# Antibody variants against arsenate reductase

The surface this antibody covers on arsenate reductase (glutaredoxin) is a mix of helices and loops. Much of it is polar, rich in arginine and lysine, with a methionine and a leucine side by side on one helix.

Target sequence: MKKIYHLGSCSTCKRILKELEPLDGVALQEIKTEPITADQLEAMKNRAGSYENLFSRRAMLFRQKELHKKKLTENDYKNLILEHYTFLKRPVILLEDKIFIGNSKKVVNAAKGILHS

Starting antibody Fv: VH: EVQLVQSGAEVKKPGASVKVSCKASGYTLTDYATHWVRQAPGQGLEWIGGIDPGSGYTKYRQKFQGRVTMTADTSTSTVYMELSSLRSEDTAVYYCARYGYIKEGGGEHLAIDVWGQGTLVTVSS VL: DVQVTQSPSSLSASVGDRVTITCRSSQSLYDSVVGSLLSWYLHKPGKAPQLLIYEASNRASGVPDRFSGSGSGTDFTLTISSLQPEDFATYYCMQLLYYPLTFGQGTKVEIK

A model of the two together, with the target as the first chain:
């Protein structure tokens, strides 16, 4: 399975998708208009090792809910990501049994190397 | 151009309510929170609360809890603040402002960066 | 609530002077993800507040380079290196790490 979870309004996501072209055979899911399911998140978590690894502390809602003041559990991370798409780090790139999360050059280059090998 | 345009001045009697609108243009309303700040005559700036239009999440300063309601209409890109049970000390200029990440220097930085022009609300008997 | 205290409350200065305004927070405003969440605003009567400095030291777009911010944690400074006639205003610091969001009481800068 080759799939990318992204946000259409995110200029960084757009740049990364462009950099990863061609995307033939890669499914795309825009997470604002097509919210992720619990099963999709579980598949991400099984590859990432934890829901915390998928969780964006840079989401604006993180500050607005004062979550920076709290000690969050794995169940908290899971529930927050399912409640609002901004809590999912993006993009999330699935290439078979591998996952690539976020926008760092190292991560994007690694995903690009595997996608086009 | 990013812009917040507020509704016009209001004159109200004690005990009434006021609803101020804040129309956003030049950006997607649901990508940012909208916060409200007021300034009473001769006073400094006072934060009232904020709303995340994407989630509907609201947060209010304790002294306004129970009297203020913030709502958003994403179809018109407009945020509203309603303040009820008005008193003379609620006479102030009310500002809406955009809260979120701004993109500068290749990064994203958290700020309240764009403000509406202000709405004078006068409460007098 | 996090208190933010400005000093001085007012000052008079001449065009060309270096002006320094300080802001002290009752709690650290440092966050490991976003840095020090303190902003500086310029406010003139009848106008909207204008963002000058965000995240303690970053100049907002279109703000002249005579404005600079420094500090971290609890102690912050806004500096105007060479005061201009258009800089007559009240200046506010604001913390945005903890609710309620709080402003300093303001510093009124008057041009001689």
């Amino acid at each position: 399975m080759k799939k990318i979870y992204h946000l259409g309004s995110c200029s960084t996501c757009k740049r990364i998708l462009k950099e990863l072209e061609p995307l033939d055979g890669v499914a795309l899911q825009e997470i604002k208009t097509e919210p992720i399911t619990a099963d999709q998140l579980e598949a991400m978590k099984n590859r990432a090792g934890s829901y915390e690894n998928l969780f964006s502390r840079r989401a604006m809602l993180f500050r607005q809910k004062e979550l920076h003041k709290k000690k969050l559990t794995e169940n908290d991370y899971k529930n927050l990501i399912l409640e609002h798409y901004t809590f999912l780090k993006r993009p999330v790139i699935l290439l078979e049994d591998k996952i690539f999360i976020g926008n760092s050059k190292k991560v994007v280059n690694a995903a690009k190397g595997i996608l086009h090998s | 151009e990013v812009q917040l345009v507020q509704s016009g001045a209001e004159v109200k009697k004690p005990g009434a309510s006021v609803k101020v609108s804040c129309k956003a243009s030049g950006y997607t309303l649901t990508d940012y929170a909208t916060h409200w700040v007021r300034q009473a005559p001769g006073q400094g700036l006072e934060w009232i609360g904020g709303i995340d239009p994407g989630s509907g999440y609201t947060k209010y300063r304790q002294k306004f809890q129970g009297r203020v309601t913030m709502t958003a209409d994403t179809s018109t890109s407009t945020v509203y603040m309603e303040l009820s049970s008005l008193r003379s000390e609620d006479t102030a200029v009310y500002y809406c402002a955009r809260y979120g990440y701004i993109k500068e220097g290749g990064g994203e930085h958290l700020a309240i960066d764009v403000w509406g022009q202000g709405t004078l609300v006068t409460v007098s008997s | 609530d996090v208190q933010v205290t400005q000093s001085p409350s007012s000052l008079s200065a001449s065009v060309g002077d270096r002006v320094t305004i300080t802001c002290r927070s009752s709690q650290s405003l440092y966050d490991s993800v976003v840095g020090s969440l303190l902003s500086w605003y310029l406010h003139k009567p009848g106008k909207a507040p204008q963002l000058l400095i965000y995240e303690a030291s970053n100049r907002a777009s279109g703000v002249p380079d005579r404005f600079s911010g420094s500090g971290s944690g609890t102690d912050f400074t806004l500096t105007i290196s060479s005061l201009q006639p258009e800089d007559f205003a009240t200046y506010y610091c604001m913390q945005l790490l903890y609710y309620p969001l709080t402003f300093g009481q303001g510093t009124k800068v008057e041009i001689k």

All structures and effects described here come from computation, not from experiment. Binder residues carry a VH or VL label, and all others belong to the target. Numbering runs sequentially along each chain rather than following an antibody scheme. Each round mutates the best design so far and is compared with it, and mutations carry forward only where stated.

1. Computed for VH S55N/Y101V: weaker binding. VH S55 originally rests against target L61, while VH Y101 lies on R58 and M60 and hydrogen-bonds to the R58 backbone. Valine lacks tyrosine's reach and hydroxyl, a plausible cost, but the variant has no reliable pose to check.

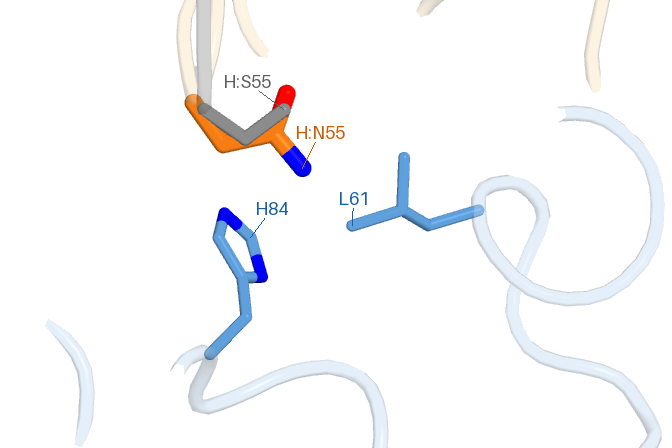
VH S55N overlaid on the earlier pose near target L61 and H84, with the old side chain gray, the new one orange and target residues blue. Throughout, dashed lines are the polar contacts of just the one model drawn; the discussion ignores those that don't recur across predictions.

2. VH Y99S with VL V34D is expected to lower affinity. VH Y99 covers target M60, and VL V34 only grazes R58 and R63. Aspartate might suit those arginines, but serine gives up an aromatic partner for the methionine. The new contacts are uncertain.

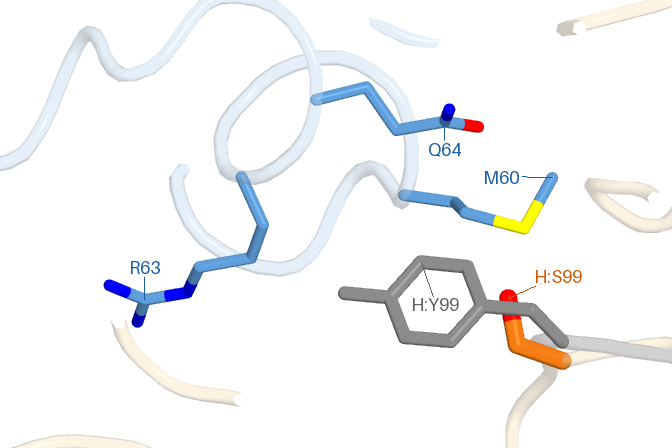
VH Y99S overlaid on the earlier pose near target M60, R63 and Q64.

3. From what the model says, VH Y99F with VL D31P/V33T likely diminishes binding. Proline cannot keep the salt bridge from VL D31 to target R63. The subtler mutations affect VH Y99 against M60 and VL V33 against R57 and R58. No dependable structure emerges, and their shares cannot be separated.

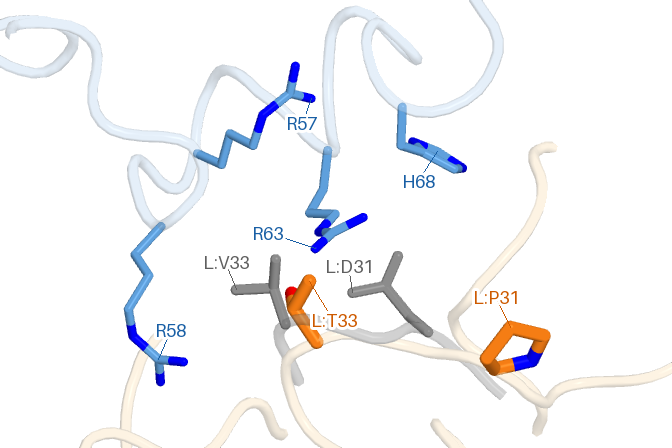
VL D31P/V33T overlaid on the earlier pose near target R57, R58 and R63.

4. It would seem that VH K103Y leaves predicted affinity lower. The lysine, in CDR-H3, hydrogen-bonds to target S11. The tyrosine cannot be placed with confidence, so the contacts leave this result unexplained.

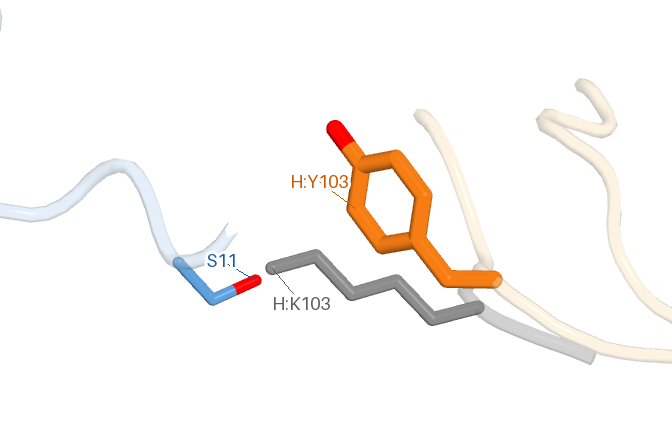
VH K103Y overlaid on the earlier pose near target S11.

5. Modelled binding after VH H35M with VL D31Q: reduced, tentatively. VH H35 only brushes target Q64, whereas VL D31 pairs with R63. Neutral glutamine would forfeit that charge attraction, as proline would in round 3, though the variant's geometry is unresolved.

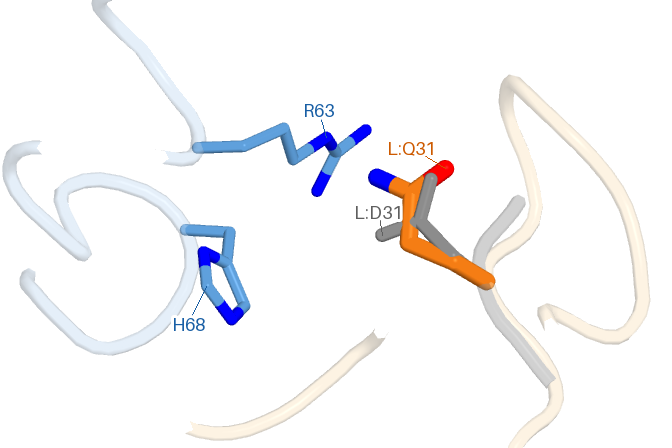
VL D31Q overlaid on the earlier pose near target R63 and H68.

6. In the VL V33Y/Y98L variant, predicted recognition is poorer than in the best design so far. VL V33 nestles against target R57 and R58, its backbone hydrogen-bonding to R58, and VL Y98 meets K69. A ring may crowd the valine's site, but no trustworthy pose confirms this.

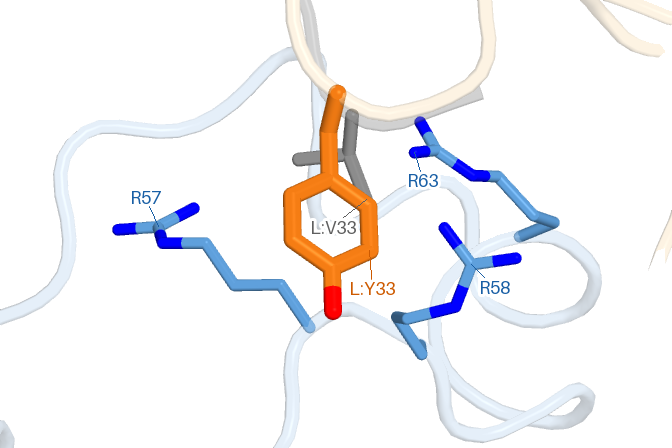
VL V33Y overlaid on the earlier pose near target R57, R58 and R63.

7. Computed for VH D31E/K103V with VL L97Y: weaker binding. Beforehand, VH D31 skims target S9, K32 and M60, VH K103 bonds to S11, and VL L97 sits against H68. Valine's side chain cannot hydrogen-bond and the other two grow larger, but with the new contacts unclear, any could be responsible.

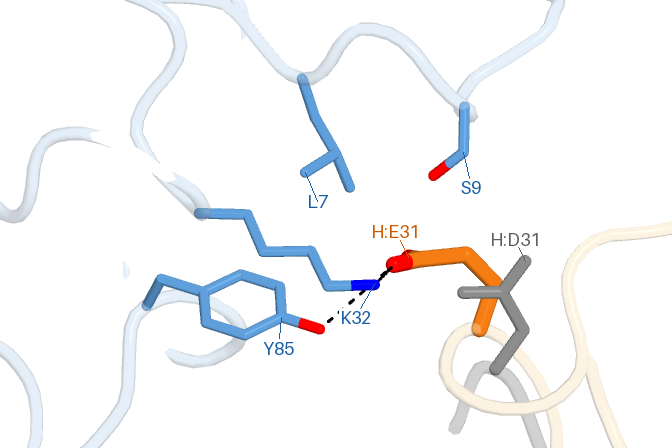
VH D31E near target S9, K32 and Y85.

8. VH D31S/S55F/Y101V is expected to lower affinity. It removes a lightly engaged charge, replaces the serine beside target L61 with a bulky ring, and again takes the tyrosine off R58 and M60. That loss is a suspect shared with round 1, although neither variant isolates it or yields a firm pose.

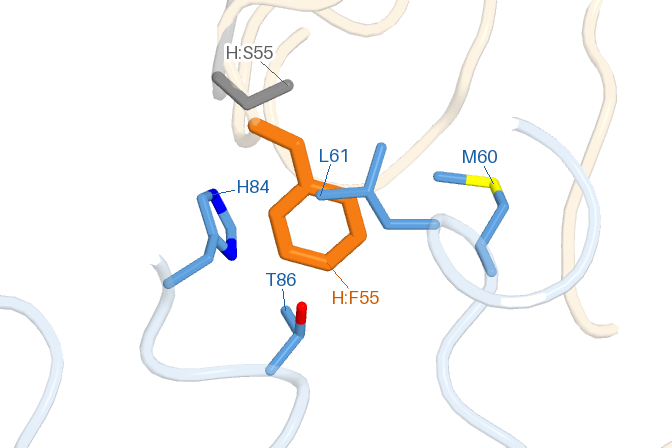
VH S55F overlaid on the earlier pose near target M60, L61 and H84.

9. From what the model says, VL L97T likely enhances binding. Leucine leans on target H68 and hydrogen-bonds to it through the binder's backbone. Threonine gives up the packing, but its backbone bonds to both R63 and H68, perhaps because a smaller side chain lets CDR-L3 settle differently. The mutation carries forward.

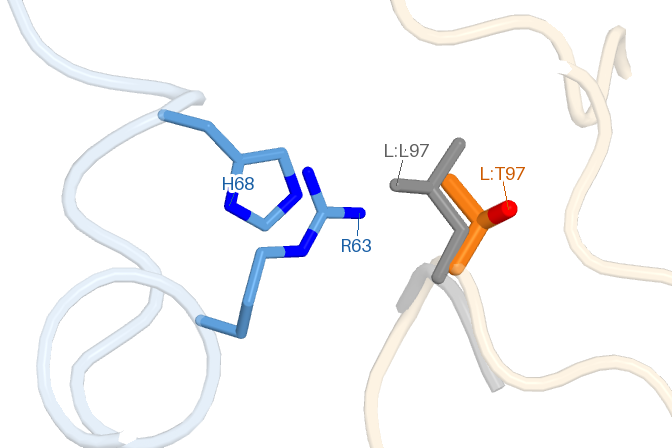
VL L97T near target R63 and H68.

10. It would seem that VH G54Y/S55G/Y101V leaves predicted affinity much lower. VH G54 has no stable contact to lose, but VH S55 touches target L61 and VH Y101 holds R58. The complex cannot be modelled reliably. This is another setback involving VH Y101V, again in company.

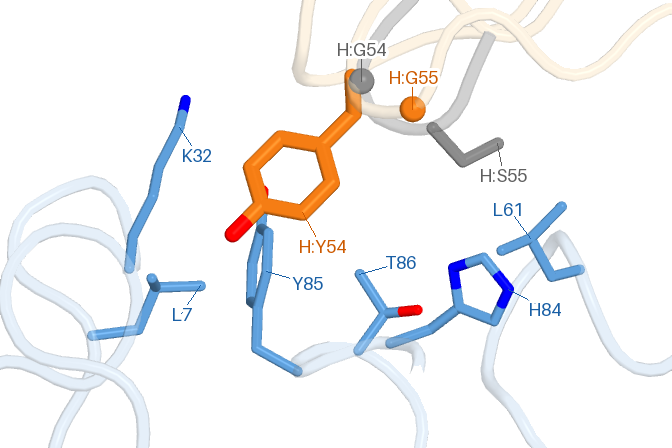
VH G54Y/S55G overlaid on the earlier pose near target K32, L61, H84 and Y85.

11. Modelled binding after VH Y32F/D52G/Y57G: sharply reduced. VH Y32 hardly reaches target M60, but VH D52 contacts L61, and VH Y57 spans L61, Q64 and K65 while bonding to the Q64 backbone. No clear pose results; the glycines probably strip away packing and loosen CDR-H2.

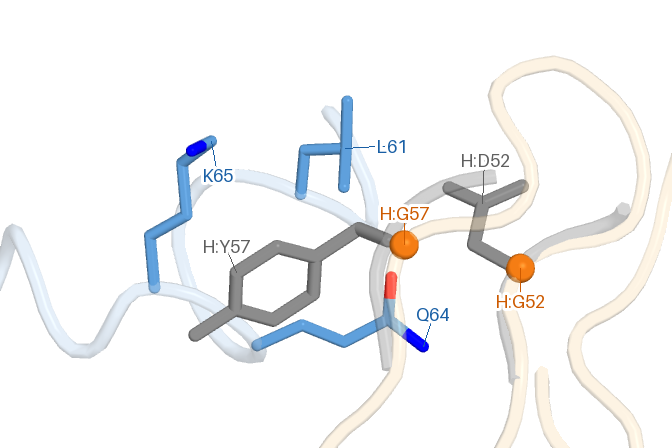
VH D52G/Y57G overlaid on the earlier pose near target L61, Q64 and K65.

12. In the variant combining VH A33Q/G54Y with VL S36N, predicted recognition is greatly improved. Where alanine scarcely reached, VH Q33 presses on target M60 and hydrogen-bonds to Q64. VH Y54 adds a broad ring against K32, H84 and Y85. VL position 36 makes no lasting contact before or after.

Elsewhere, VH D52 gains a bond to H84, VH K59 bonds to the Q64 backbone and VH L110 meets M60. Meanwhile VH D52 and VH S55 leave L61, and VL T97 loses its H68 bond. The two larger VH side chains plausibly fill unused space, though neither is tested alone here. All three mutations carry forward.

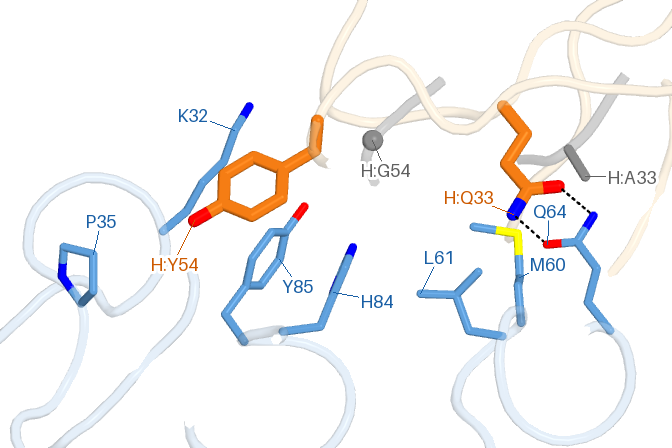
VH A33Q/G54Y near target K32, M60, Q64, H84 and Y85.

13. Computed for VH D52T/K103Y: tighter binding. Threonine trades the bond to target H84 for packing on L61 and a hydrogen bond to Q64, suiting its methyl and hydroxyl groups. By now VH K103 touches S11 and bonds to the S9 backbone, but sits near the like-charged K14. Tyrosine removes that charge and lies against C10 and S11.

VH Y54 also gains a bond to the K32 backbone, while VH Y57, VH K59 and VL Y99 lose bonds to Q64. Since VH K103Y alone fared worse in round 4, either its surroundings now suit it or VH D52T outweighs it. Both carry forward.

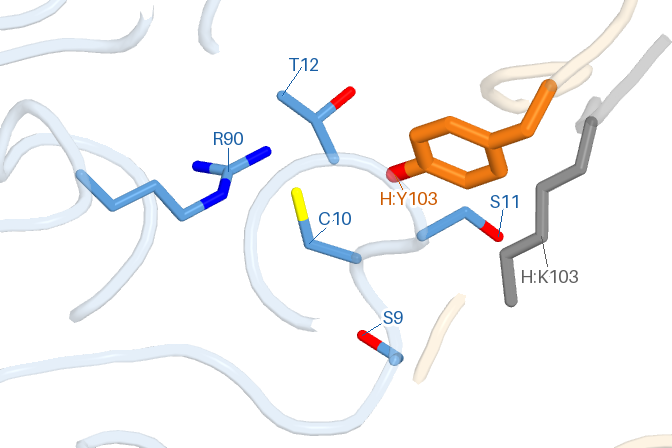
VH K103Y near target S9, C10 and S11.

14. VH D31G is expected to lower affinity substantially. The aspartate now rests on target S9 and forms a salt bridge with K32, whereas glycine merely brushes K32, M60 and Y85. The bridge from VH E108 to R58 also disappears, although VL V34 gains contact there. This lone mutation suggests that charge pairing matters considerably.

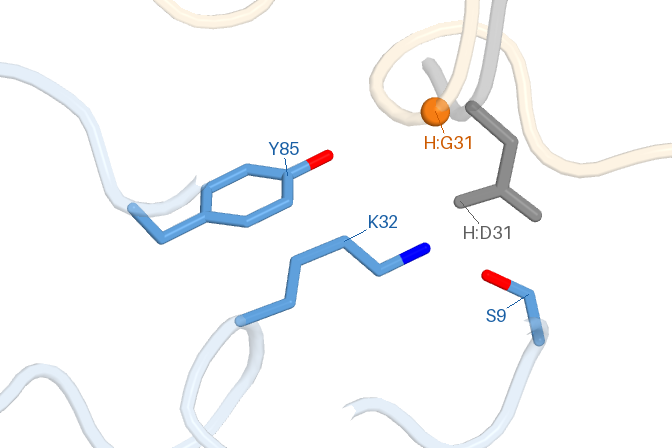
VH D31G near target S9, K32 and Y85.

15. From what the model says, VH T30Q/Q33L/Y103E likely diminishes binding a great deal. VH Q30 loses threonine's hydrogen bond to target K32, VH L33 touches M60 and Q64 without bonding, and VH E103 exchanges ring packing for a bond to S11. VH Y54 also leaves K32, and the salt bridge from VH E108 to R58 breaks, so the cost may be spread across several sites.

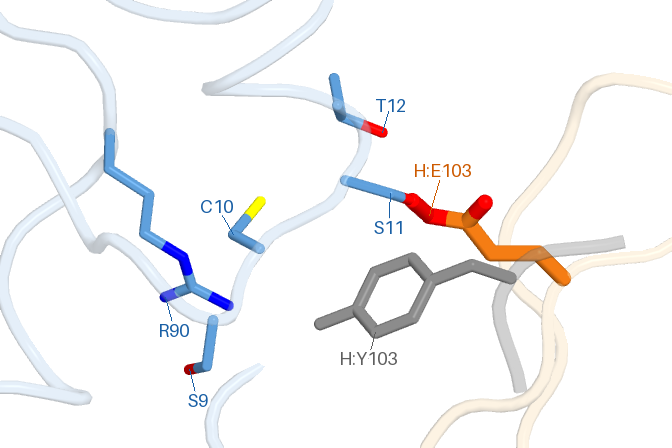
VH Y103E near target C10, S11 and T12.

16. It would seem that VL V33W/Y99E leaves predicted affinity far lower. Tryptophan may be too large for the valine's place against target R57 and R58, echoing round 6, while glutamate removes a ring lying on R63 and Q64. Without a credible pose, both explanations remain inferences.

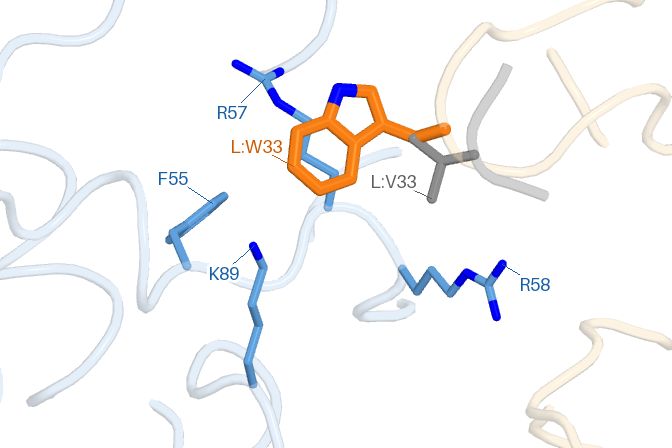
VL V33W near target R57 and R58.

17. Modelled binding after VH Q33L: reduced, tentatively. Leucine keeps the contact with target M60 but cannot hydrogen-bond to Q64. VH Y54 also loses its bond to the K32 backbone, while VH K59 gains packing on E66. Glutamine's polar tip appears to supply something that bulk alone does not.

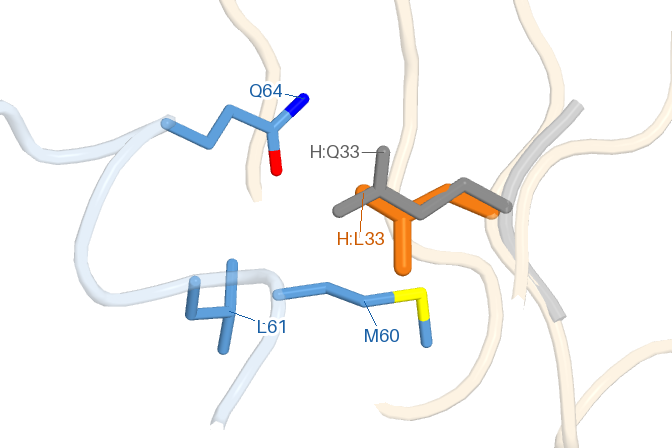
VH Q33L near target M60, L61 and Q64.

The best design overall comes from round 13. It carries VH A33Q/D52T/G54Y/K103Y and VL S36N/L97T, has a confidently modelled interface, and is predicted to bind far better than the start.

Final sequence: VH: EVQLVQSGAEVKKPGASVKVSCKASGYTLTDYQTHWVRQAPGQGLEWIGGITPYSGYTKYRQKFQGRVTMTADTSTSTVYMELSSLRSEDTAVYYCARYGYIYEGGGEHLAIDVWGQGTLVTVSS VL: DVQVTQSPSSLSASVGDRVTITCRSSQSLYDSVVGNLLSWYLHKPGKAPQLLIYEASNRASGVPDRFSGSGSGTDFTLTISSLQPEDFATYYCMQLTYYPLTFGQGTKVEIK

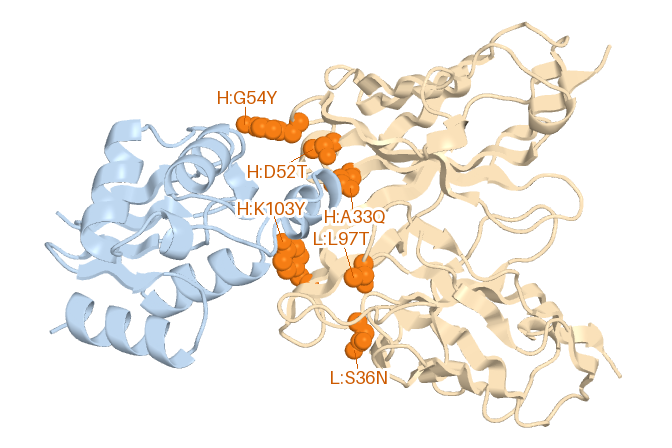
The final complex, with the target pale blue, the binder pale orange and side chains that differ from the start as orange spheres.

What does this target want from a binder? Around M60, L61 and Q64, the predictions favor side chains that both pack and hydrogen-bond, as VH Q33 and VH T52 do, surrounded by VH Y57, VH Y99, VH L110 and VL Y99. They favor acidic partners for basic residues, VH D31 for K32 and VH E108 for R58, with the reverse pairing between VH K59 and E66. Tyrosines cover other patches: VH Y54 on K32, H84 and Y85, VH Y101 on R58 and, with more mixed support, VH Y103 on C10 and S11. Compact side chains appear to suit VL V33 and VL T97.

The clearest things to avoid, by these predictions, are removing the acidic side chain of VH D31 and making VH Q33 purely hydrophobic. Shrinking the contact tyrosines or putting a large ring at VL V33 also looks unfavorable, though that evidence comes only from combined mutations.